# A nanobody against the HSDR_N domain, change by change

The target was the N-terminal region of a type I restriction enzyme R protein (HSDR_N) from Cytophagia. The site combined helices, loops and short stretches of strand, and included the tail of the chain. The binder was a 116-residue nanobody. All structures and binding outcomes here were computed, and none was measured.

Target sequence: MAYSDFTMTELSKKFGLKEKKAHLFSLQAITPLPPSESLVRDLEEAALLPILSEKAKSENMIAPILREVWRKSDRQFHFYSGYSFNISEEDKLVGVCDYLFSTEQSIEIRSIVFCVVEAKNRAIEEGIPQAFAEMYAAQIFNLRNDKPTPIIYGCVTNGYDWLFLKLDHQDAYIDLQRYYSGTNELPILLSILKQIADFYMKKD

Starting nanobody: QLQLVESGGGLVQAGGSLRLSCTASGSDDYMGWFRQGPGKEREFVAYILGPVGNTYYADSVKGRFTISRDNAKNTLYLQMNSLKSEDTAVYYCAAMIKGEKRGAVWGKGTRVTVSS

Backbone model:
Amino acid sequence: MAYSDFTMTELSKKFGLKEKKAHLFSLQAITPLPPSESLVRDLEEAALLPILSEKAKSENMIAPILREVWRKSDRQFHFYSGYSFNISEEDKLVGVCDYLFSTEQSIEIRSIVFCVVEAKNRAIEEGIPQAFAEMYAAQIFNLRNDKPTPIIYGCVTNGYDWLFLKLDHQDAYIDLQRYYSGTNELPILLSILKQIADFYMKKD
Amino acid sequence: QLQLVESGGGLVQAGGSLRLSCTASGSDDYMGWFRQGPGKEREFVAYILGPVGNTYYADSVKGRFTISRDNAKNTLYLQMNSLKSEDTAVYYCAAMIKGEKRGAVWGKGTRVTVSS
Repeated sequence: MAYSDFTMTELSKKFGLKEKKAHLFSLQAITPLPPSESLVRDLEEAALLPILSEKAKSENMIAPILREVWRKSDRQFHFYSGYSFNISEEDKLVGVCDYLFSTEQSIEIRSIVFCVVEAKNRAIEEGIPQAFAEMYAAQIFNLRNDKPTPIIYGCVTNGYDWLFLKLDHQDAYIDLQRYYSGTNELPILLSILKQIADFYMKKD
Repeated sequence: QLQLVESGGGLVQAGGSLRLSCTASGSDDYMGWFRQGPGKEREFVAYILGPVGNTYYADSVKGRFTISRDNAKNTLYLQMNSLKSEDTAVYYCAAMIKGEKRGAVWGKGTRVTVSS
């Protein structure tokens, strides 16, 4: 069974996750983060194309933004694309994840802290259970690699709308605020993504 | 602040059994065991993850060790059967801290020595 087969009801019954809604980020505390000229150009060129498939959205709208975040984190907030993340067949925590982020810049993945799920042809909300399933699997993965990580962040996106999630133990938070990759909104989106990177990269 | 106190360690012959206990000063649904063998890095053993009590084991102990929790006593257990010399280690109780990005609260450890 794949991560995409979960419902929120199943996550609650099987793993005890408790759905909650909250503001995950304070807009008053956010400093807009200007995109690089190359990102602006990439997104403007993408707008000239008929972006109708999940692969086209991934290549032209999602990956360029995630690479900008990687770049703005001094290339320390590394991500893996299309990664087979098979944690537990028993628990049905298996499948290919669209994007997984790590604070470790090595070929061998040892911890996952942020999971990005493509909505594909679904509404954004339909991707939420998949994202939480991947985030729960990341908690298990990190424990098995001796890196206990109580908080895992997530996101569901169709390339334009970005909905952020946080898993803290069993508390599955869904952000009340959405963010967008449109020209005027992109600096705020980049700032939110940078805050997630900074949360994990900051030394305690 | 959550405090964890391990007990139950000792000397046991290979093939034998021991039961470790970890008493917590408060409740937490995300608790488990790690161990550190002589000259080795600390490694994951077993964990209870979430309020439903799902359990996860390292491959090296699966089928031999059983993690459990008595919520009324705020006590986590590790039943260790079919012990091998490679199980010799200091065993640490750990709990994940709500609101923290990484890490756990650790107990001081209890020593298990498996003799041949």

Numbering runs sequentially along each chain and follows no antibody scheme. Target residues are identified as such, and all others belong to the nanobody. At each step, a script made one change to the working design, meaning the best design up to that point.

## Step 1: I97→G

I97 only grazed target P150 and H169. Against the target, the I97→G variant was predicted to perform far worse than the starting design, and it was dropped. The model could not place it with confidence. Glycine may have made this binding loop too flexible to hold its shape.

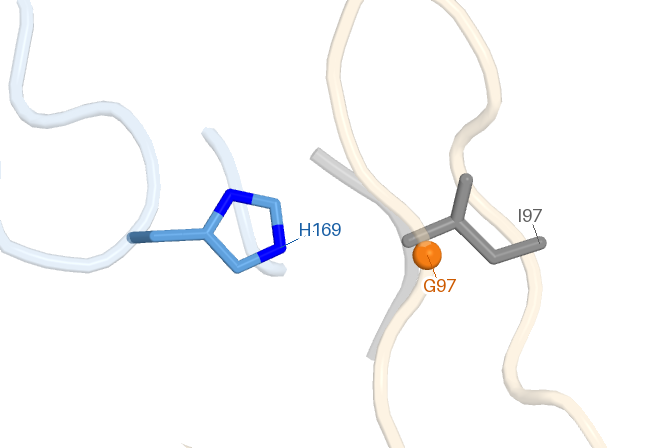
I97→G beside target H169, with the old side chain in gray, the new residue in orange and the target in blue. Here and below, any dashes link polar atoms that lie close in one sampled model; the text goes by what most predictions agree on, which may be fewer bonds.

## Step 2: I97→V

This change also replaced I97, which lay lightly against target P150 and H169. It seemed that I97→V left predicted affinity higher, and the variant became the working design. Valine made the same faint contacts, while Y56 gained packing against target D91. Valine keeps isoleucine's branch at the beta carbon with less bulk, so it may have supported the loop while fitting more easily.

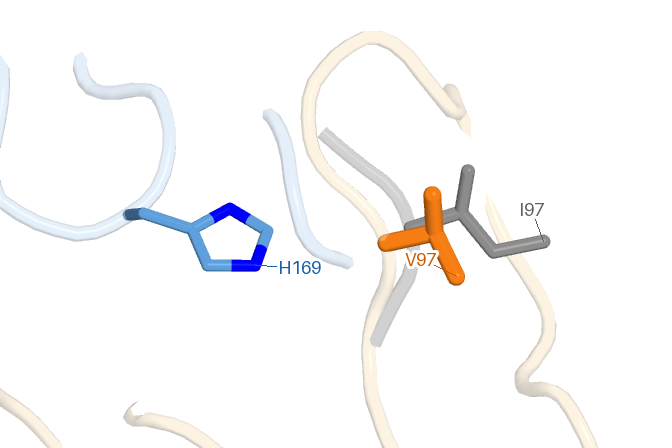
I97→V shown with target H169.

## Step 3: K101→T

K101 hydrogen-bonded to the backbone of target F199 and K202, rested against target F199 and D204, and formed a salt bridge with the latter. With K101→T, modelled binding deteriorated sharply, so lysine stayed. No reliable binding arrangement emerged. Threonine is short and uncharged, and probably could not replace lysine's reach to the target's tail.

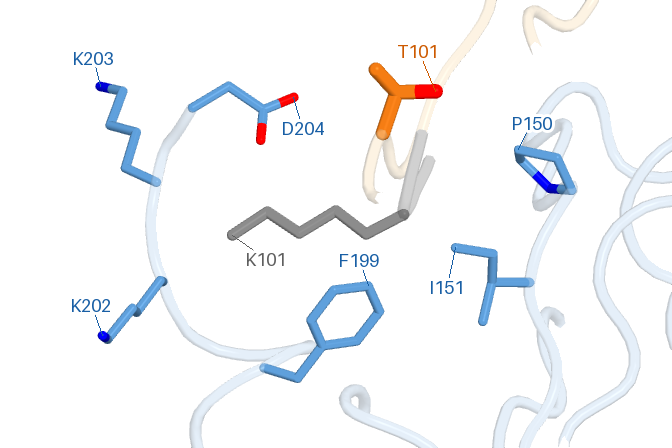
K101→T among target P150, I151, F199, K202, K203 and D204.

## Step 4: V97→L

V97 brushed target P150 and H169. The model suggested that V97→L greatly hindered recognition of the target, and valine was retained. Leucine brushed the same residues, but A104 lost its packing against target P148. Leucine branches farther from the backbone, which may have shifted the rest of the loop.

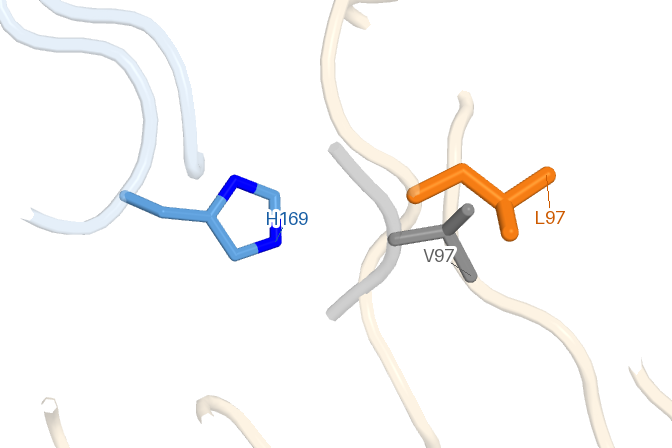
V97→L next to target H169.

## Step 5: P51→L

P51 sat against target G16 and Q170. The P51→L variant performed far worse than the working design in the prediction and was set aside. Leucine still met target Q170, adding a hydrogen bond from its own backbone, but lost target G16. The hydrogen bonds from Y56 and the L49 backbone to target Y136 also disappeared. Proline's rigid ring may have kept this loop shaped to the surface.

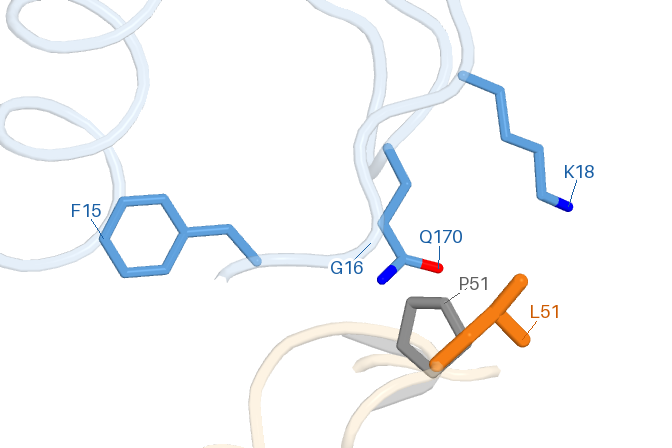
P51→L with target F15, G16, K18 and Q170.

## Step 6: E100→Q

E100 made only glancing contact with target P150 and I151. E100→Q appeared to leave computed affinity higher, and it joined V97 in the working design. Glutamine's contacts were equally slight, and Y56 lost its packing against target D91, so the contacts did not explain the gain. Removing a negative charge may have suited a loop that ran near target D168, D171 and D204.

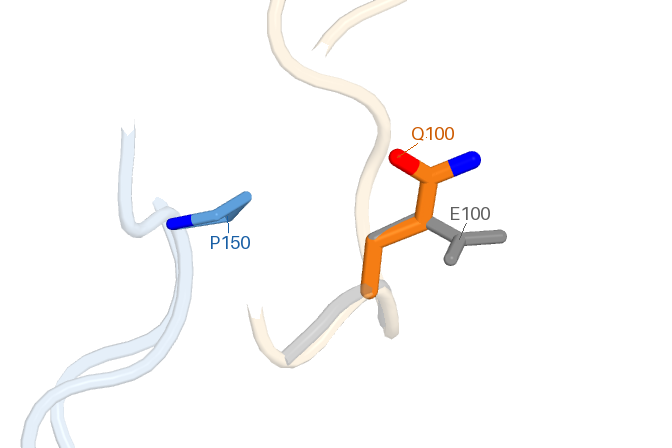
E100→Q beside target P150.

## Step 7: P51→L

With Q100 in place, P51 still rested on target G16 and Q170. On making P51→L here, predicted binding deteriorated greatly, and proline stayed. Leucine's backbone hydrogen-bonded to target Q170, but proline's packing was gone. Y30 gained contact with target Q170, and N54 a hydrogen bond to the backbone of target K14. The same outcome amid different side effects suggested that proline's own shape mattered.

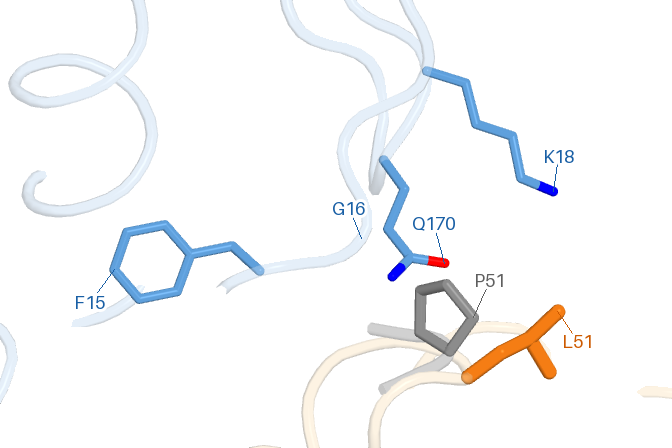
P51→L near target F15, G16, K18 and Q170.

## Step 8: R102→S

R102 hydrogen-bonded to the backbone of target Y200. The model indicated that R102→S hindered recognition, and the change was not kept. Serine lost that bond and merely skimmed target P148, T149 and P150, although N54 gained a bond to the backbone of target K14. Serine was probably too short to span the gap that arginine crossed.

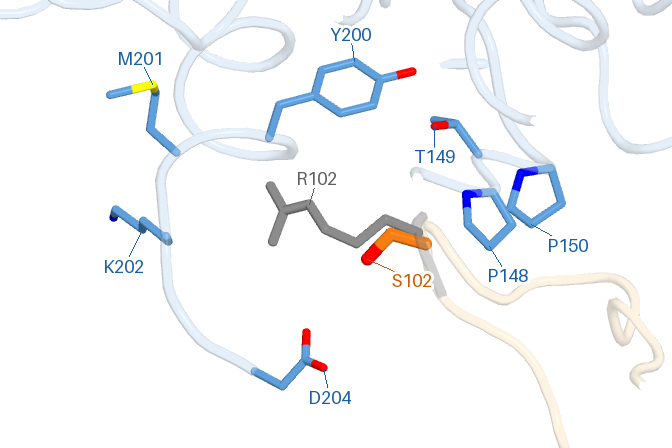
R102→S with target P148, T149, P150, Y200, M201, K202 and D204.

## Step 9: Y30→W

Y30 leaned on target H169 and hydrogen-bonded to the backbone of target H169 and Q170. The Y30→W variant was predicted to perform far worse than the working design and was discarded. Tryptophan lay against target Q139, P150 and H169 and hydrogen-bonded to target Q170, but tyrosine's bonds to the backbone were gone.

Although F44 and N54 gained hydrogen bonds, R42 lost its salt bridge to target D146, P51 its contact with target G16, and M96 its contact with target L143. The larger ring may have won local contacts by unseating the surrounding interface.

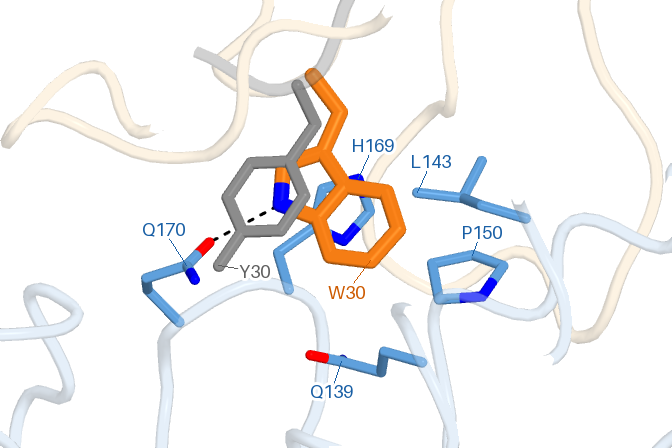
Y30→W among target Q139, L143, P150, H169 and Q170.

## Step 10: V97→Y

V97 had only marginal contact with target P150 and H169. It seemed that V97→Y left expected affinity much lower, so valine remained. The model found no dependable placement for the variant. An aromatic ring was plausibly too bulky for this part of the loop.

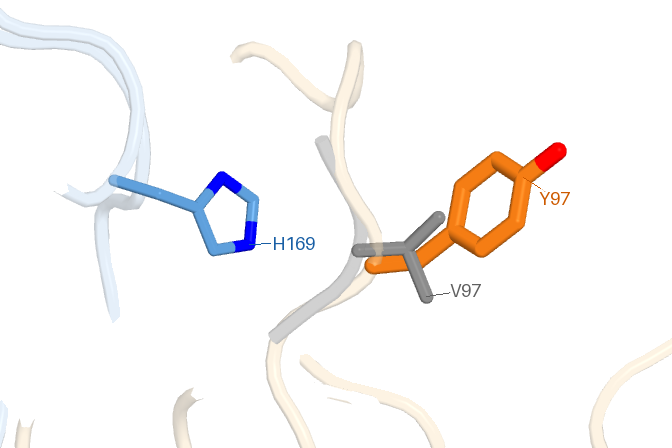
V97→Y beside target H169.

## Step 11: N54→G

In the working design, N54 only grazed target K14, F15 and Y136. With N54→G, computed binding deteriorated steeply, and asparagine was kept. Glycine retained just a faint contact with target Y136. P51 lost its packing against target Q170, while Y30 gained contacts with target Q139 and Q170. Added flexibility may have let the loop carrying P51 slip.

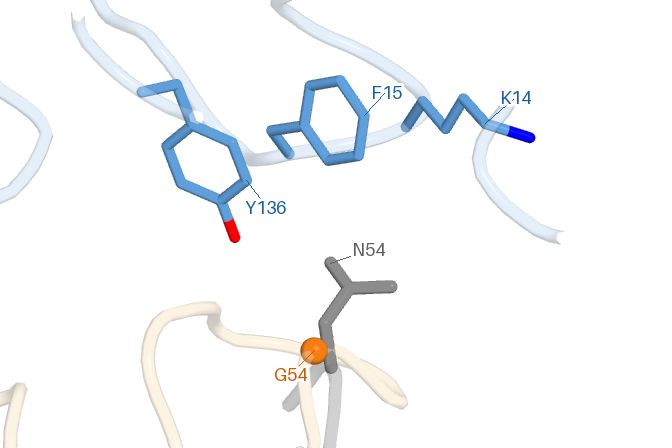
N54→G with target K14, F15 and Y136.

## Step 12: V52→G

V52 nestled against target F15. The model suggested that V52→G strongly hindered recognition, and the change was dropped. Glycine made no lasting contact with the target, and gains elsewhere, including F34 against target L143, did not compensate. The likely cost was the loss of a hydrophobic partner for the target's phenylalanine.

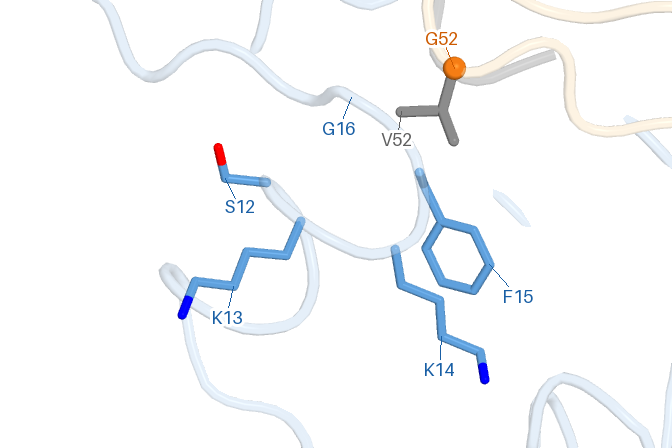
V52→G near target S12, K13, K14, F15 and G16.

## Step 13: K101→R

K101 still lay against target F199 and hydrogen-bonded to the backbone of target F199 and K202, but by now showed no salt bridge. The K101→R variant was predicted to perform better than the working design and replaced it, carrying V97 and Q100 along.

Arginine packed against target F199, Y200 and K202, kept the bond to the backbone of target K202, and formed a salt bridge with target D204. Its broad, flat guanidinium group probably covered more of the tail while preserving the positive charge.

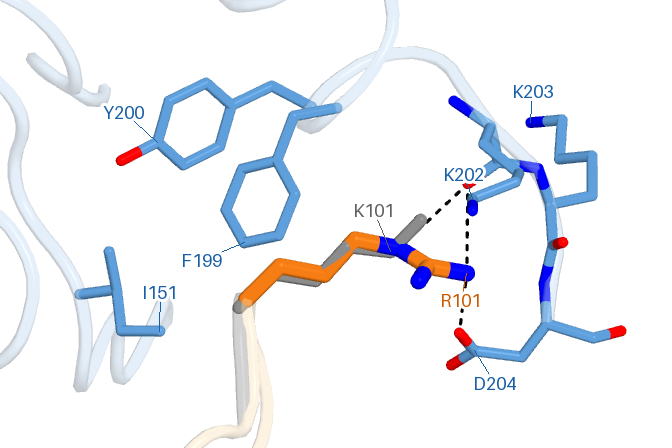
K101→R among target I151, F199, Y200, K202, K203 and D204.

## Step 14: V97→L

With R101 in place, V97 continued to skim target P150 and H169. V97→L appeared to leave predicted affinity lower and was not adopted. Leucine made the same light contacts, and R102 gained packing against target T149. These contacts did not explain the decline, though it fitted a preference for a compact, beta-branched residue.

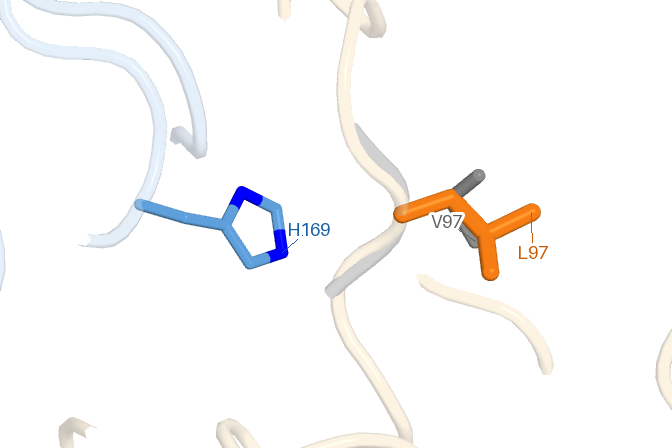
V97→L shown with target H169.

## Step 15: R101→W

R101 lay along target F199, Y200 and K202, with a hydrogen bond to the backbone of target K202 and a salt bridge to target D204. With R101→W, modelled binding deteriorated greatly, so arginine stayed. The variant could not be positioned reliably. Tryptophan offers a broad surface but no charge, suggesting that size alone was not enough here.

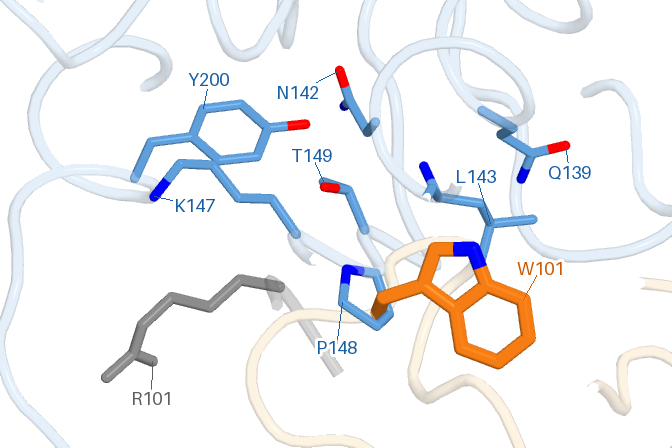
R101→W laid onto the earlier design's pose, with target Q139, N142, L143, K147, P148, T149 and Y200.

## Step 16: K98→N

K98 rested on target H169 and formed a salt bridge with target D171. According to the model, K98→N severely hindered recognition, and lysine was retained. Asparagine still met target H169 and bonded to it through its own backbone, but the salt bridge vanished. R42 also lost its packing and salt bridge with target D146, where the F44 backbone gained a hydrogen bond. The new bonds apparently could not replace the charge pairs.

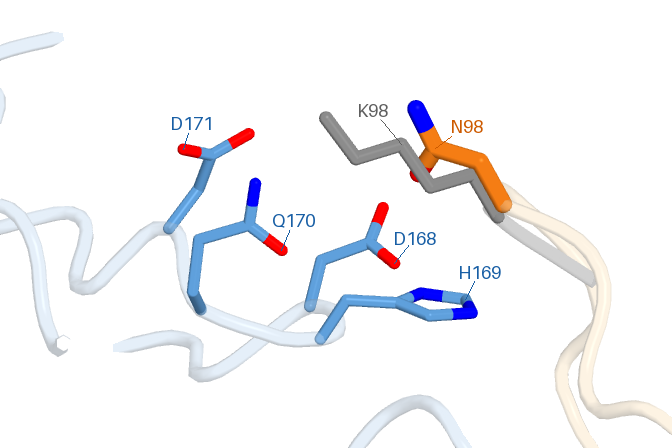
K98→N with target D168, H169, Q170 and D171.

## Step 17: G99→W

The backbone of G99 hydrogen-bonded to target D168. The G99→W variant was computed to perform far worse than the working design and was set aside. Tryptophan lost the bond and only brushed target D168 and Y173. Glycine, lacking a side chain, probably allowed a close approach or tight turn that tryptophan could not.

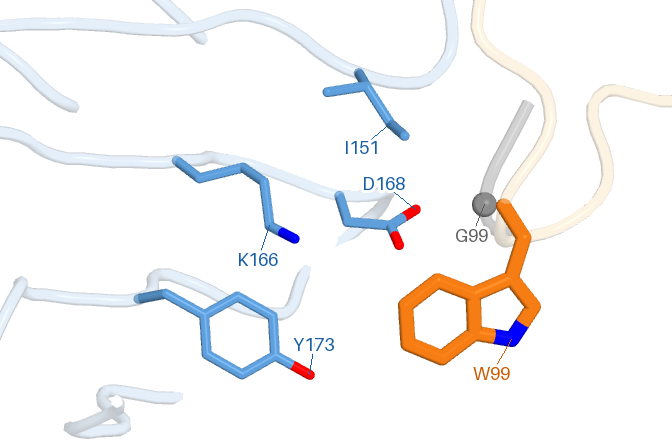
G99→W near target I151, K166, D168 and Y173.

## Step 18: V52→G

V52 now sat against both target K14 and F15. It seemed that V52→G left predicted affinity far lower, and valine was kept. Glycine had no stable contact with the target. P51 also came away from target G16 and Q170, and the L49 backbone lost its hydrogen bond to target Y136. Valine may therefore have helped seat its neighbours as well as providing hydrophobic contact.

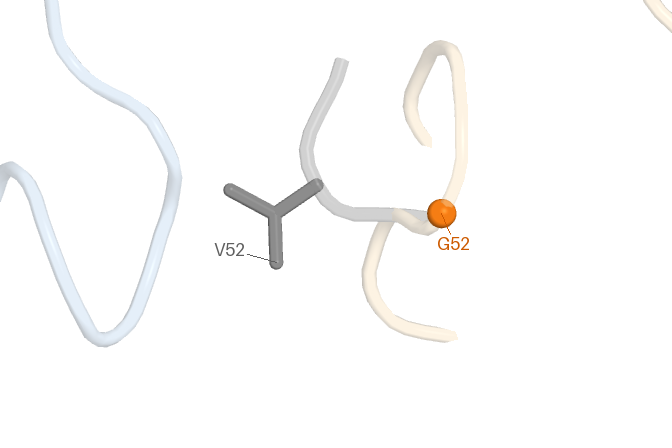
V52→G with the old binder laid onto the new pose, and no target residue close enough to be drawn.

## The resulting design

The best design overall carried I97→V + E100→Q + K101→R. It was predicted to bind far better than the starting nanobody, and its interface was modelled with confidence.

Final nanobody: QLQLVESGGGLVQAGGSLRLSCTASGSDDYMGWFRQGPGKEREFVAYILGPVGNTYYADSVKGRFTISRDNAKNTLYLQMNSLKSEDTAVYYCAAMVKGQRRGAVWGKGTRVTVSS

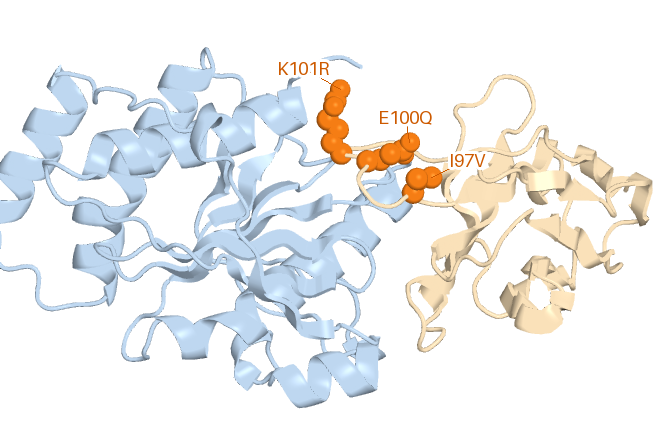
The whole final complex, with the target in pale blue, the nanobody in pale orange and the side chains that differ from the start as orange spheres.

## What this target wants from a binder

The predictions favored long, positively charged side chains in the third binding loop. K98 paired with target D171, R101 engaged the tail and target D204, and R102 reached the backbone of target Y200. In the same loop, they favored compact, beta-branched valine at 97, glycine at 99 and neutral glutamine over glutamate at 100. In the final model, the backbones of M96, G99, Q100 and G103 hydrogen-bonded to target H169, D168, I151 and P148, respectively, which may explain why even lightly touching residues mattered.

Elsewhere, they favored tyrosine at 30 for bonding to the backbone of target H169 and Q170, rigid proline at 51, hydrophobic valine at 52 against target F15, and asparagine over glycine at 54. F44, Y47, L49 and Y56 covered the helical surface formed by target Y136, I140, L143 and R144, while F34 and R42 met target D146. These positions were never varied, so their preferences remained untested.

The predictions argued against glycine at 52, 54 or 97, leucine at 51 or 97, tyrosine at 97, tryptophan at 30, 99 or 101, and short neutral side chains at 98, 101 or 102.